Client: The target is a SnoaL-like domain-containing protein from Bacteria, and the sequence may be one domain of it.
Target sequence: MTATSEWLDGYLTAWRTKDADDIRAIFTDDAEYLFHPYDAEPLRGIDAIIASWQEPEPAEPVVDFEVLIEDDRLGIVRGRTEYPGHATYLNLWEVHLAGDGRARRFVEWYMTVPDDDDAAVAAGATGGDVTS
Starting binder, a 94-residue minibinder: SSTEALEEYLEFLEEVFEEYKELVEDGEITFEEAKQIFQELLGEFLEEFIEDMNRAQAIRTMNVIWDVQNAKSIEEVEEYLEEFEEFVEEELEE

This is the structural model for those sequences.
Amino acid sequence: MTATSEWLDGYLTAWRTKDADDIRAIFTDDAEYLFHPYDAEPLRGIDAIIASWQEPEPAEPVVDFEVLIEDDRLGIVRGRTEYPGHATYLNLWEVHLAGDGRARRFVEWYMTVPDDDDAAVAAGATGGDVTS
Amino acid sequence: SSTEALEEYLEFLEEVFEEYKELVEDGEITFEEAKQIFQELLGEFLEEFIEDMNRAQAIRTMNVIWDVQNAKSIEEVEEYLEEFEEFVEEELEE
């Protein structure tokens, strides 16, 4: 069990529950949460992160995530998030870990993946309606 | 042999890019459809070679994929892919 894989387990739990205590277990109090590389307007601090995570999602996601590389300070995670009837995303995450195993900086970004049903529905309508 | 694999993947990317550039210019596919192919290929590159990268190199590769996602034209994609090829030749082929 690695620090990043433990963090990922906690992330997936928090994503499922949306419980504030679960979210606090994986982000530092002063964490920065970026929605893409170079994000000029990240969420700053645990209260903003909790508020964002507790916003409704378009559907219950089907997810598949794994750790690509890790050391004691950085994890790279890839994944797939499927919102049935809406969209499918590929995810590539930077997880910057503090010494206690919580993320002090997290870059969550995604790529829209076309498939036959979603491509017909989602053409030209991306971003904004996907939250973690 | 990871250097040879890197060079072969770059050549493959260039061939796919030139093919899809022509398809876009001919109106056979949309720019957005071509862009998603390039993003997928770069994502496969990351997965294939990530164990050969240090932290900065992995982040640099992820940033190129983001840049392609946000490109507004095939010419911008071409510029980002050229920059990526230089990065691979200078940083990853050692």
Every structure and every outcome discussed here is computed, not measured at the bench.
The first round makes one substitution, E89I, on helix 4 of the binder. What does E89 do beforehand?

Consultant: It has no steady contact with the target. The round brings no real predicted change, and the running best stays as it is. I89 finds no steady contact either, so trading a charged side chain for an apolar one here probably leaves the interface alone.

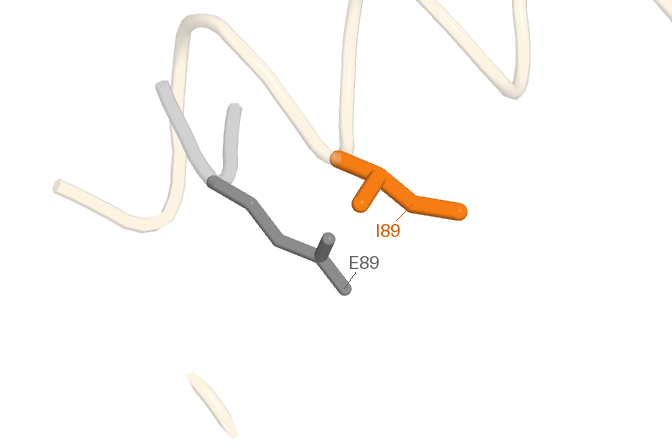
E89I in close-up, with the old side chain gray and the new one orange; no target residue is close enough to be drawn. The close-ups each come from a single predicted structure, whose polar contacts are dashed; the text follows the consensus of the predictions, so the two can differ.

Client: The next round pairs E33R, on helix 2, with E93K, in a loop near the binder's C-terminus. Both reverse a charge.

Consultant: Neither glutamate has a steady target contact in the running best. The pair is a predicted loss, so the starting design stands. The model no longer places the binder reliably, which leaves no new contacts to read. The old contacts don't explain the result, and the two substitutions can't be separated.

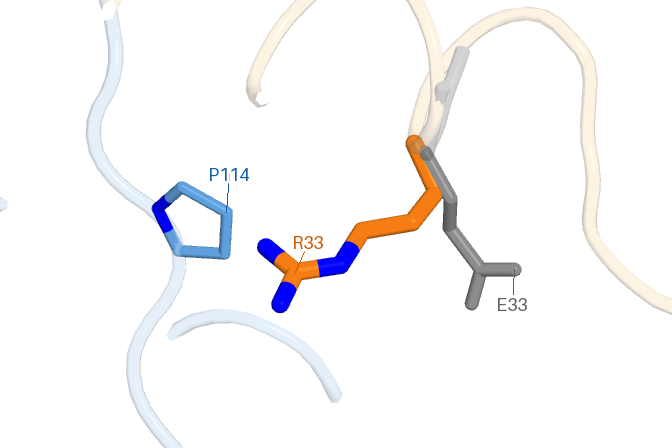
E33R, the variant laid onto the earlier design's pose, near target residue P114.

Client: Now three together: E40I on helix 2, then I59L and V68I on helix 3. What do the old residues touch?

Consultant: Only I59 has a steady contact, against the target's E94. The outcome is again a predicted loss, and nothing is carried forward. No trustworthy pose comes back for the triple variant. All three new side chains are apolar, and two of them replace apolar ones, so simple chemistry offers no clear reason.

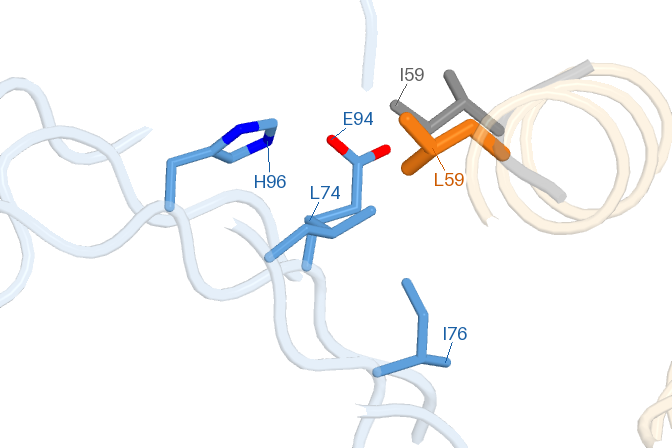
I59L, with target residues L74, I76, E94 and H96.

Client: Q39M on helix 2 and R55K on helix 3 come next.

Consultant: Q39 rests on the target's M111. R55 forms a salt bridge with D71 and lies against L74, though it also sits near R73, which carries the same charge. Together the substitutions give a predicted loss, and the running best is unchanged. The binding pose becomes uncertain. Lysine keeps arginine's positive charge, so loss of charge can't be the reason, and the contacts suggest no other.

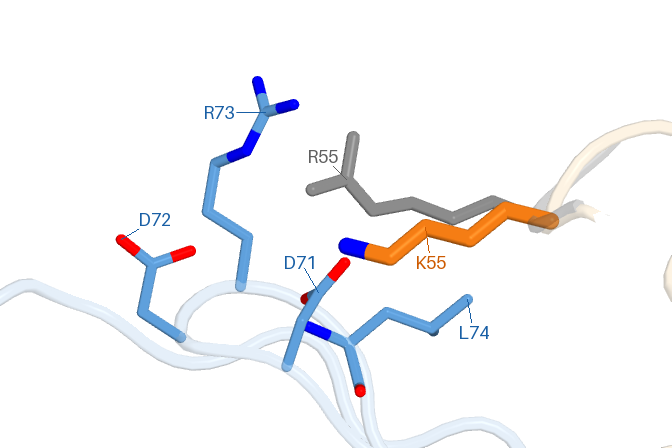
R55K, the variant laid onto the earlier design's pose, with target residues D71, D72, R73 and L74.

Client: The next round has a single substitution, W66G on helix 3. How much is W66 doing?

Consultant: A good deal: it contacts H36, P37, Y38 and W109 of the target. Replacing it is a predicted loss, and W66 stays. With glycine there, the model can't settle on a pose. Since this substitution is alone, the loss belongs to it, and a likely reason is that glycine has no side chain to fill the space of a large aromatic one.

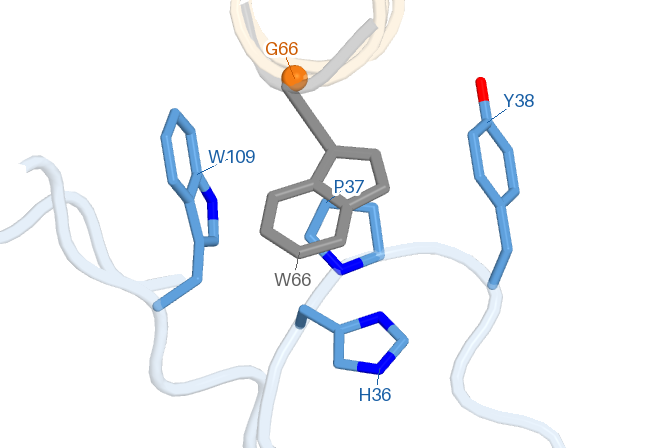
W66G, the variant laid onto the earlier design's pose, with target residues H36, P37, Y38 and W109.

Client: Three more at once: Q36H and E47R on helix 2, and M62Q on helix 3.

Consultant: Q36 touches P114. E47 contacts R78 and forms a salt bridge with it. M62 lies against I76, L92, W93 and E94. The combination is a predicted loss, so all three original residues remain. Its pose can't be relied on. One possible contributor is M62Q, which sets a polar side chain beside apolar I76 and L92, but the round doesn't isolate it.

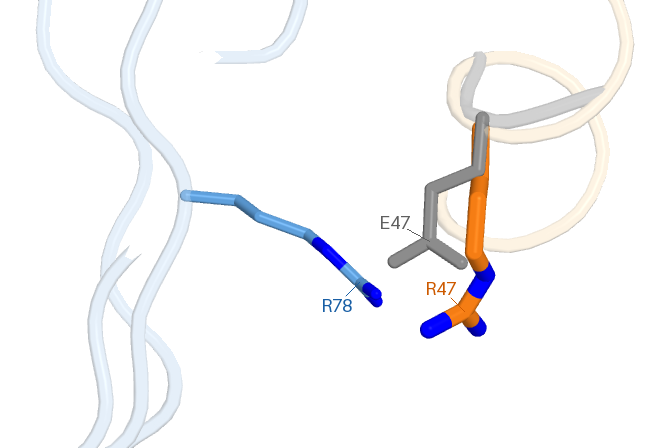
E47R, the variant laid onto the earlier design's pose, with target residue R78.

Client: E47R returns in the next round, now with Q39F and I50S, all on helix 2.

Consultant: In the running best, Q39 touches M111, E47 pairs with R78, and I50 lies against L68, I69 and I76. This time there is a predicted gain, and the triple variant becomes the running best. F39 now reaches L90, L92, W109 and M111. R47 forms a salt bridge with the target's E66 and touches L68, despite having R78's like charge nearby. S50 keeps only I69. Elsewhere, E32 and E33 of the binder now meet P114, while Q69 loses its hydrogen bond to the backbone of Y110. The apolar, aromatic F39 plausibly helps on that greasy patch, though credit can't be divided among the three.

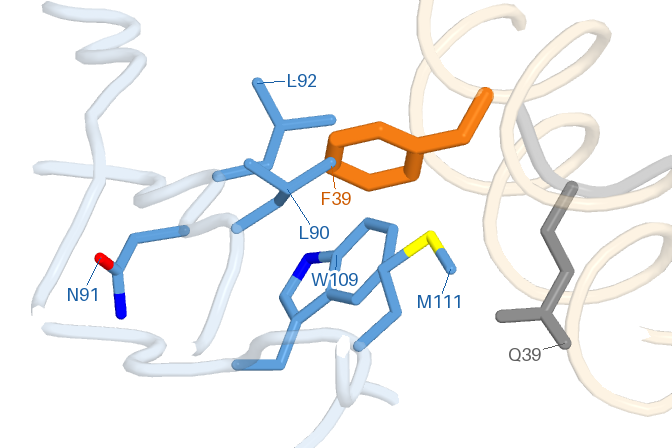
Q39F, with target residues L90, N91, L92, W109 and M111.

Client: On that new design, the next round tries E33Q and F39H on helix 2, with M62F on helix 3.

Consultant: E33 touches P114, F39 covers L90, L92, W109 and M111, and M62 contacts I76, L92 and W109. The result is a large predicted loss, and the running best holds. No dependable pose emerges. Histidine is more polar than phenylalanine, which may suit the apolar surface under position 39 less well, but the other two substitutions could matter as much.

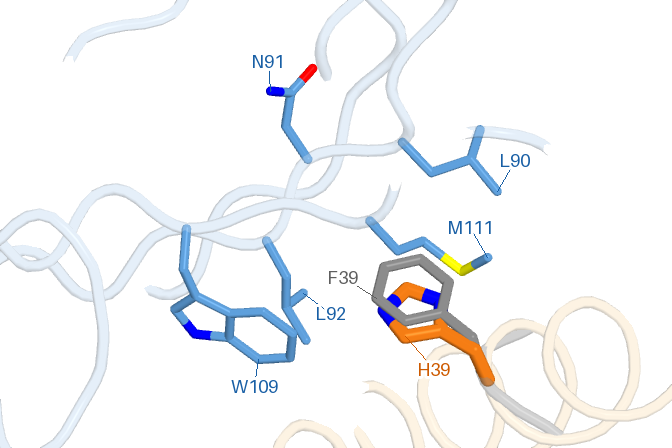
F39H, the variant laid onto the earlier design's pose, with target residues L90, N91, L92, W109 and M111.

Client: R55I stands alone in the next round. What would isoleucine replace?

Consultant: R55, on helix 3, now forms salt bridges with both D71 and D72, and also touches R73 and L74. Isoleucine there is a predicted loss, so R55 is kept. The pose is readable this time: I55 turns to I69, L74 and I76, while F39 loses W109 and E32 loses P114. The likely cost is charge, because isoleucine can't pair with the two aspartates.

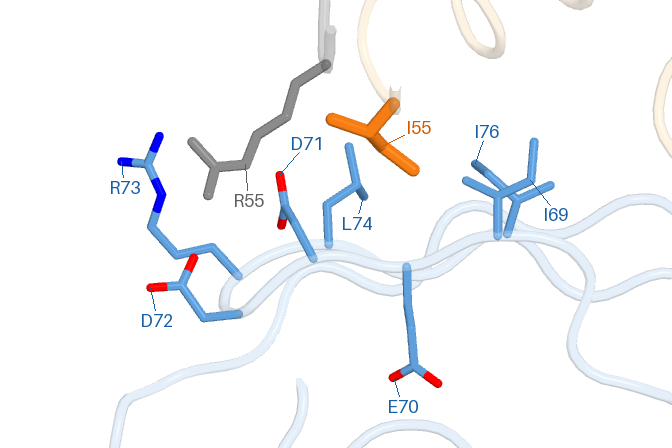
R55I, with target residues I69, E70, D71, D72, R73, L74 and I76.

Client: Next come E33R, E40P and R47K, all on helix 2.

Consultant: E33 touches P114, E40 makes only marginal contact with R78 and L90, and R47 has its salt bridge with E66 and its contact with L68. The set is a large predicted loss, leaving the running best in place. The model loses confidence in how the binder sits. Proline tends to disrupt helices, so E40P is a reasonable suspect, though not an isolated one.

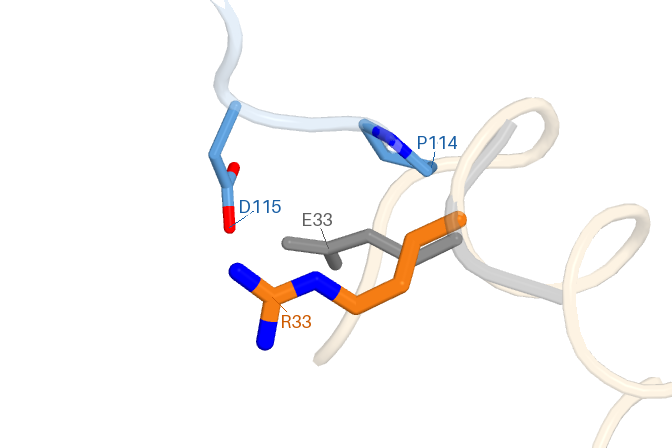
E33R, the variant laid onto the earlier design's pose, with target residues P114 and D115.

Client: G43F is next, a single substitution on helix 2.

Consultant: G43 comes only marginally near L68 and R78. Phenylalanine there gives a predicted loss, and the glycine stays. Yet F43 does make contacts, with R78, L90 and L92. At the same time E32 and E33 lose P114, and Q36 loses L90. Perhaps the bulky ring displaces neighbouring contacts, but the contacts alone don't settle it.

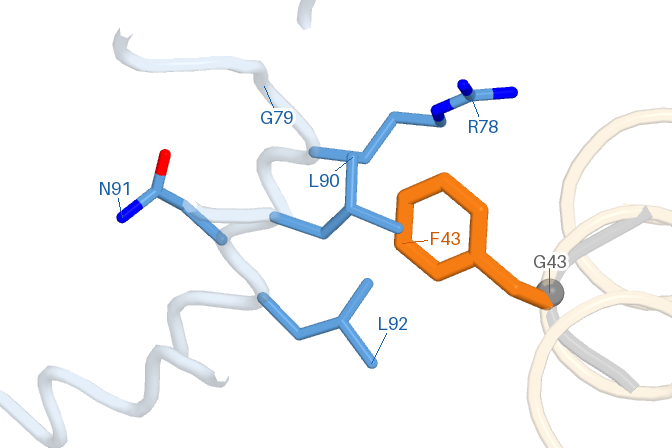
G43F, the old binder laid onto the new pose, with target residues R78, G79, L90, N91 and L92.

Client: The next round combines Q36E and F39Q on helix 2 with R55V on helix 3.

Consultant: Q36 touches L90, M111 and P114. F39 has its four-residue patch, and R55 its salt bridges with D71 and D72. The three together bring no clear predicted change, so the running best remains. E36 barely reaches T112 and P114, Q39 keeps only M111, and V55 touches I69, E70, D71 and L74. Valine can't form R55's salt bridges either, so their loss may be offset here; the contacts don't show how.

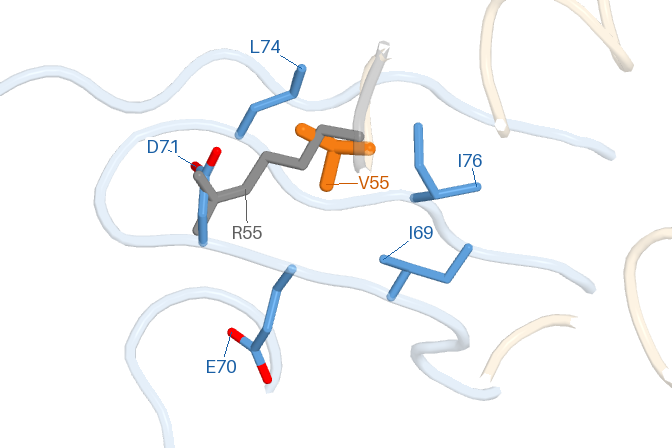
R55V, the old binder laid onto the new pose, with target residues I69, E70, D71, L74 and I76.

Client: Three helix 2 substitutions follow: E44A, L46K and R47M.

Consultant: E44 forms a salt bridge with R78, L46 lies on L68 and I69, and R47 pairs with E66. This is a large predicted loss, and none of the three is adopted. Again there is no pose to trust. Putting lysine's charge against apolar L68 and I69 is a plausible problem, as is losing E44's salt bridge, but the round can't rank them.

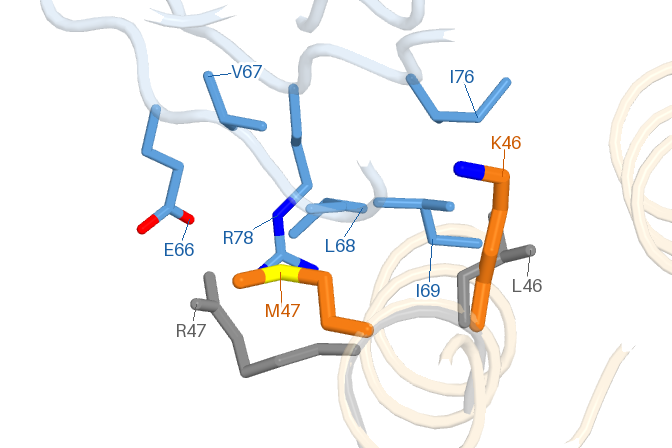
R47M and L46K, the variant laid onto the earlier design's pose, with target residues E66, V67, L68, I69, I76 and R78.

Client: A58V, on helix 3, is tried by itself.

Consultant: A58 only just reaches I69 and L74. Valine is a predicted gain, and the variant becomes the running best. V58 makes firm contact with I69, L74 and I76, while I59 gives up L74. The credit is unambiguous here, and the likely reason is that a somewhat larger apolar side chain covers more of an apolar surface.

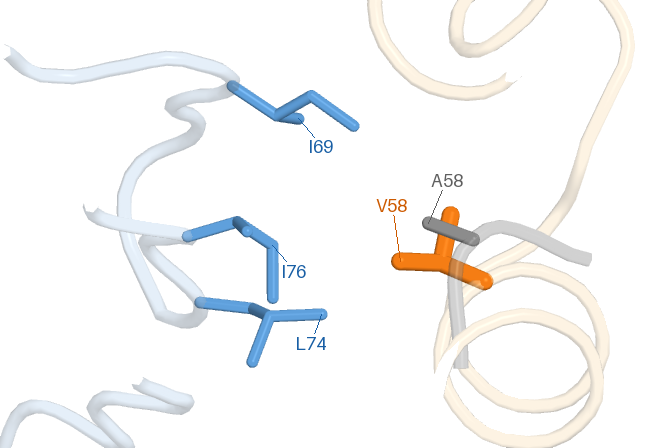
A58V, with target residues I69, L74 and I76.

Client: E33R comes back, this time with E90G on helix 4.

Consultant: E33 touches P114, and E90 has no steady target contact. The pair is a predicted gain and replaces the running best. R33 keeps P114 and adds a salt bridge with the target's D116; G90 still touches nothing steadily. Arginine's positive charge suits D116 better than glutamate's negative one, a likely reason, although E90G's share is unknown.

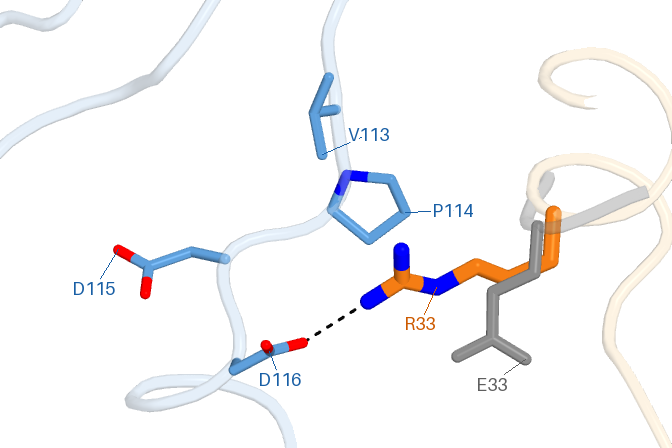
E33R, with target residues V113, P114, D115 and D116.

Client: The next round joins R47E on helix 2 with M62R and D67Y on helix 3.

Consultant: R47 touches L68 with R78's like charge close by, M62 lies on I76 and L92, and D67 is only marginally near Y38. The outcome is a large predicted loss, and the running best is kept. The variant has no reliable pose. Arginine's charge is a poor match for apolar I76 and L92, which may contribute, but the three aren't separated.

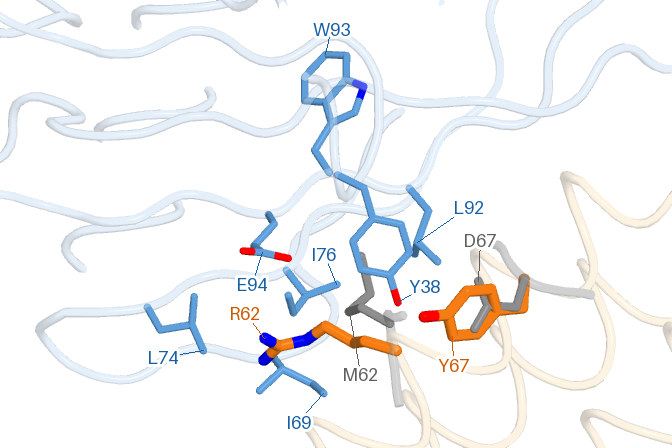
M62R and D67Y, the variant laid onto the earlier design's pose, with target residues Y38, I69, L74, I76, L92, W93 and E94.

Client: That is the last round. Which design finishes best?

Consultant: The one carrying E33R, Q39F, E47R, I50S, A58V and E90G. Against the start it is a large predicted gain, with a confidently modelled interface.
Final sequence: SSTEALEEYLEFLEEVFEEYKELVEDGEITFERAKQIFFELLGEFLREFSEDMNRAQVIRTMNVIWDVQNAKSIEEVEEYLEEFEEFVEGELEE

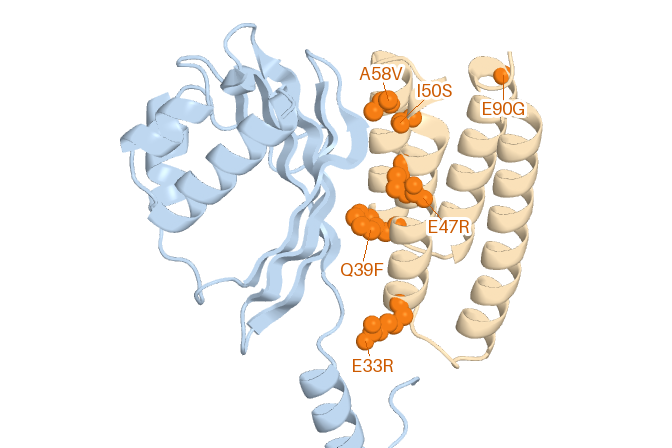
The whole final complex, target pale blue and binder pale orange, with the side chains that differ from the start as orange spheres.

Client: So what does this target want from a binder?

Consultant: The predictions favor two helices, 2 and 3, presenting apolar side chains to the target's strands, with charges near the edges. The clearest lessons come from substitutions tried alone. Position 66 needs its tryptophan against H36, P37, Y38 and W109. Position 58 favors valine over alanine on I69, L74 and I76. Position 43 favors glycine over phenylalanine.

Position 55 favors arginine, facing D71 and D72: isoleucine alone loses, although valine in a set of three breaks even.

Client: And the positions that only changed in company?

Consultant: Those lessons are softer. Phenylalanine at 39 arrives with a gain over L90, L92, W109 and M111, yet glutamine returns in a round that changes little. Arginine at 33 can pair with D116, but it also appears in two losing sets. At 47, arginine belongs to the best design and to one losing set, so its value is unsettled, as is serine's at 50. Methionine at 62 and leucine at 46 look worth keeping on their apolar patches, since every set that replaces either one loses.

What to avoid, then, is emptying the space W66 fills, adding bulk at 43, and, more tentatively, placing polar or charged side chains against I76 and L92 or against L68 and I69, or proline within helix 2.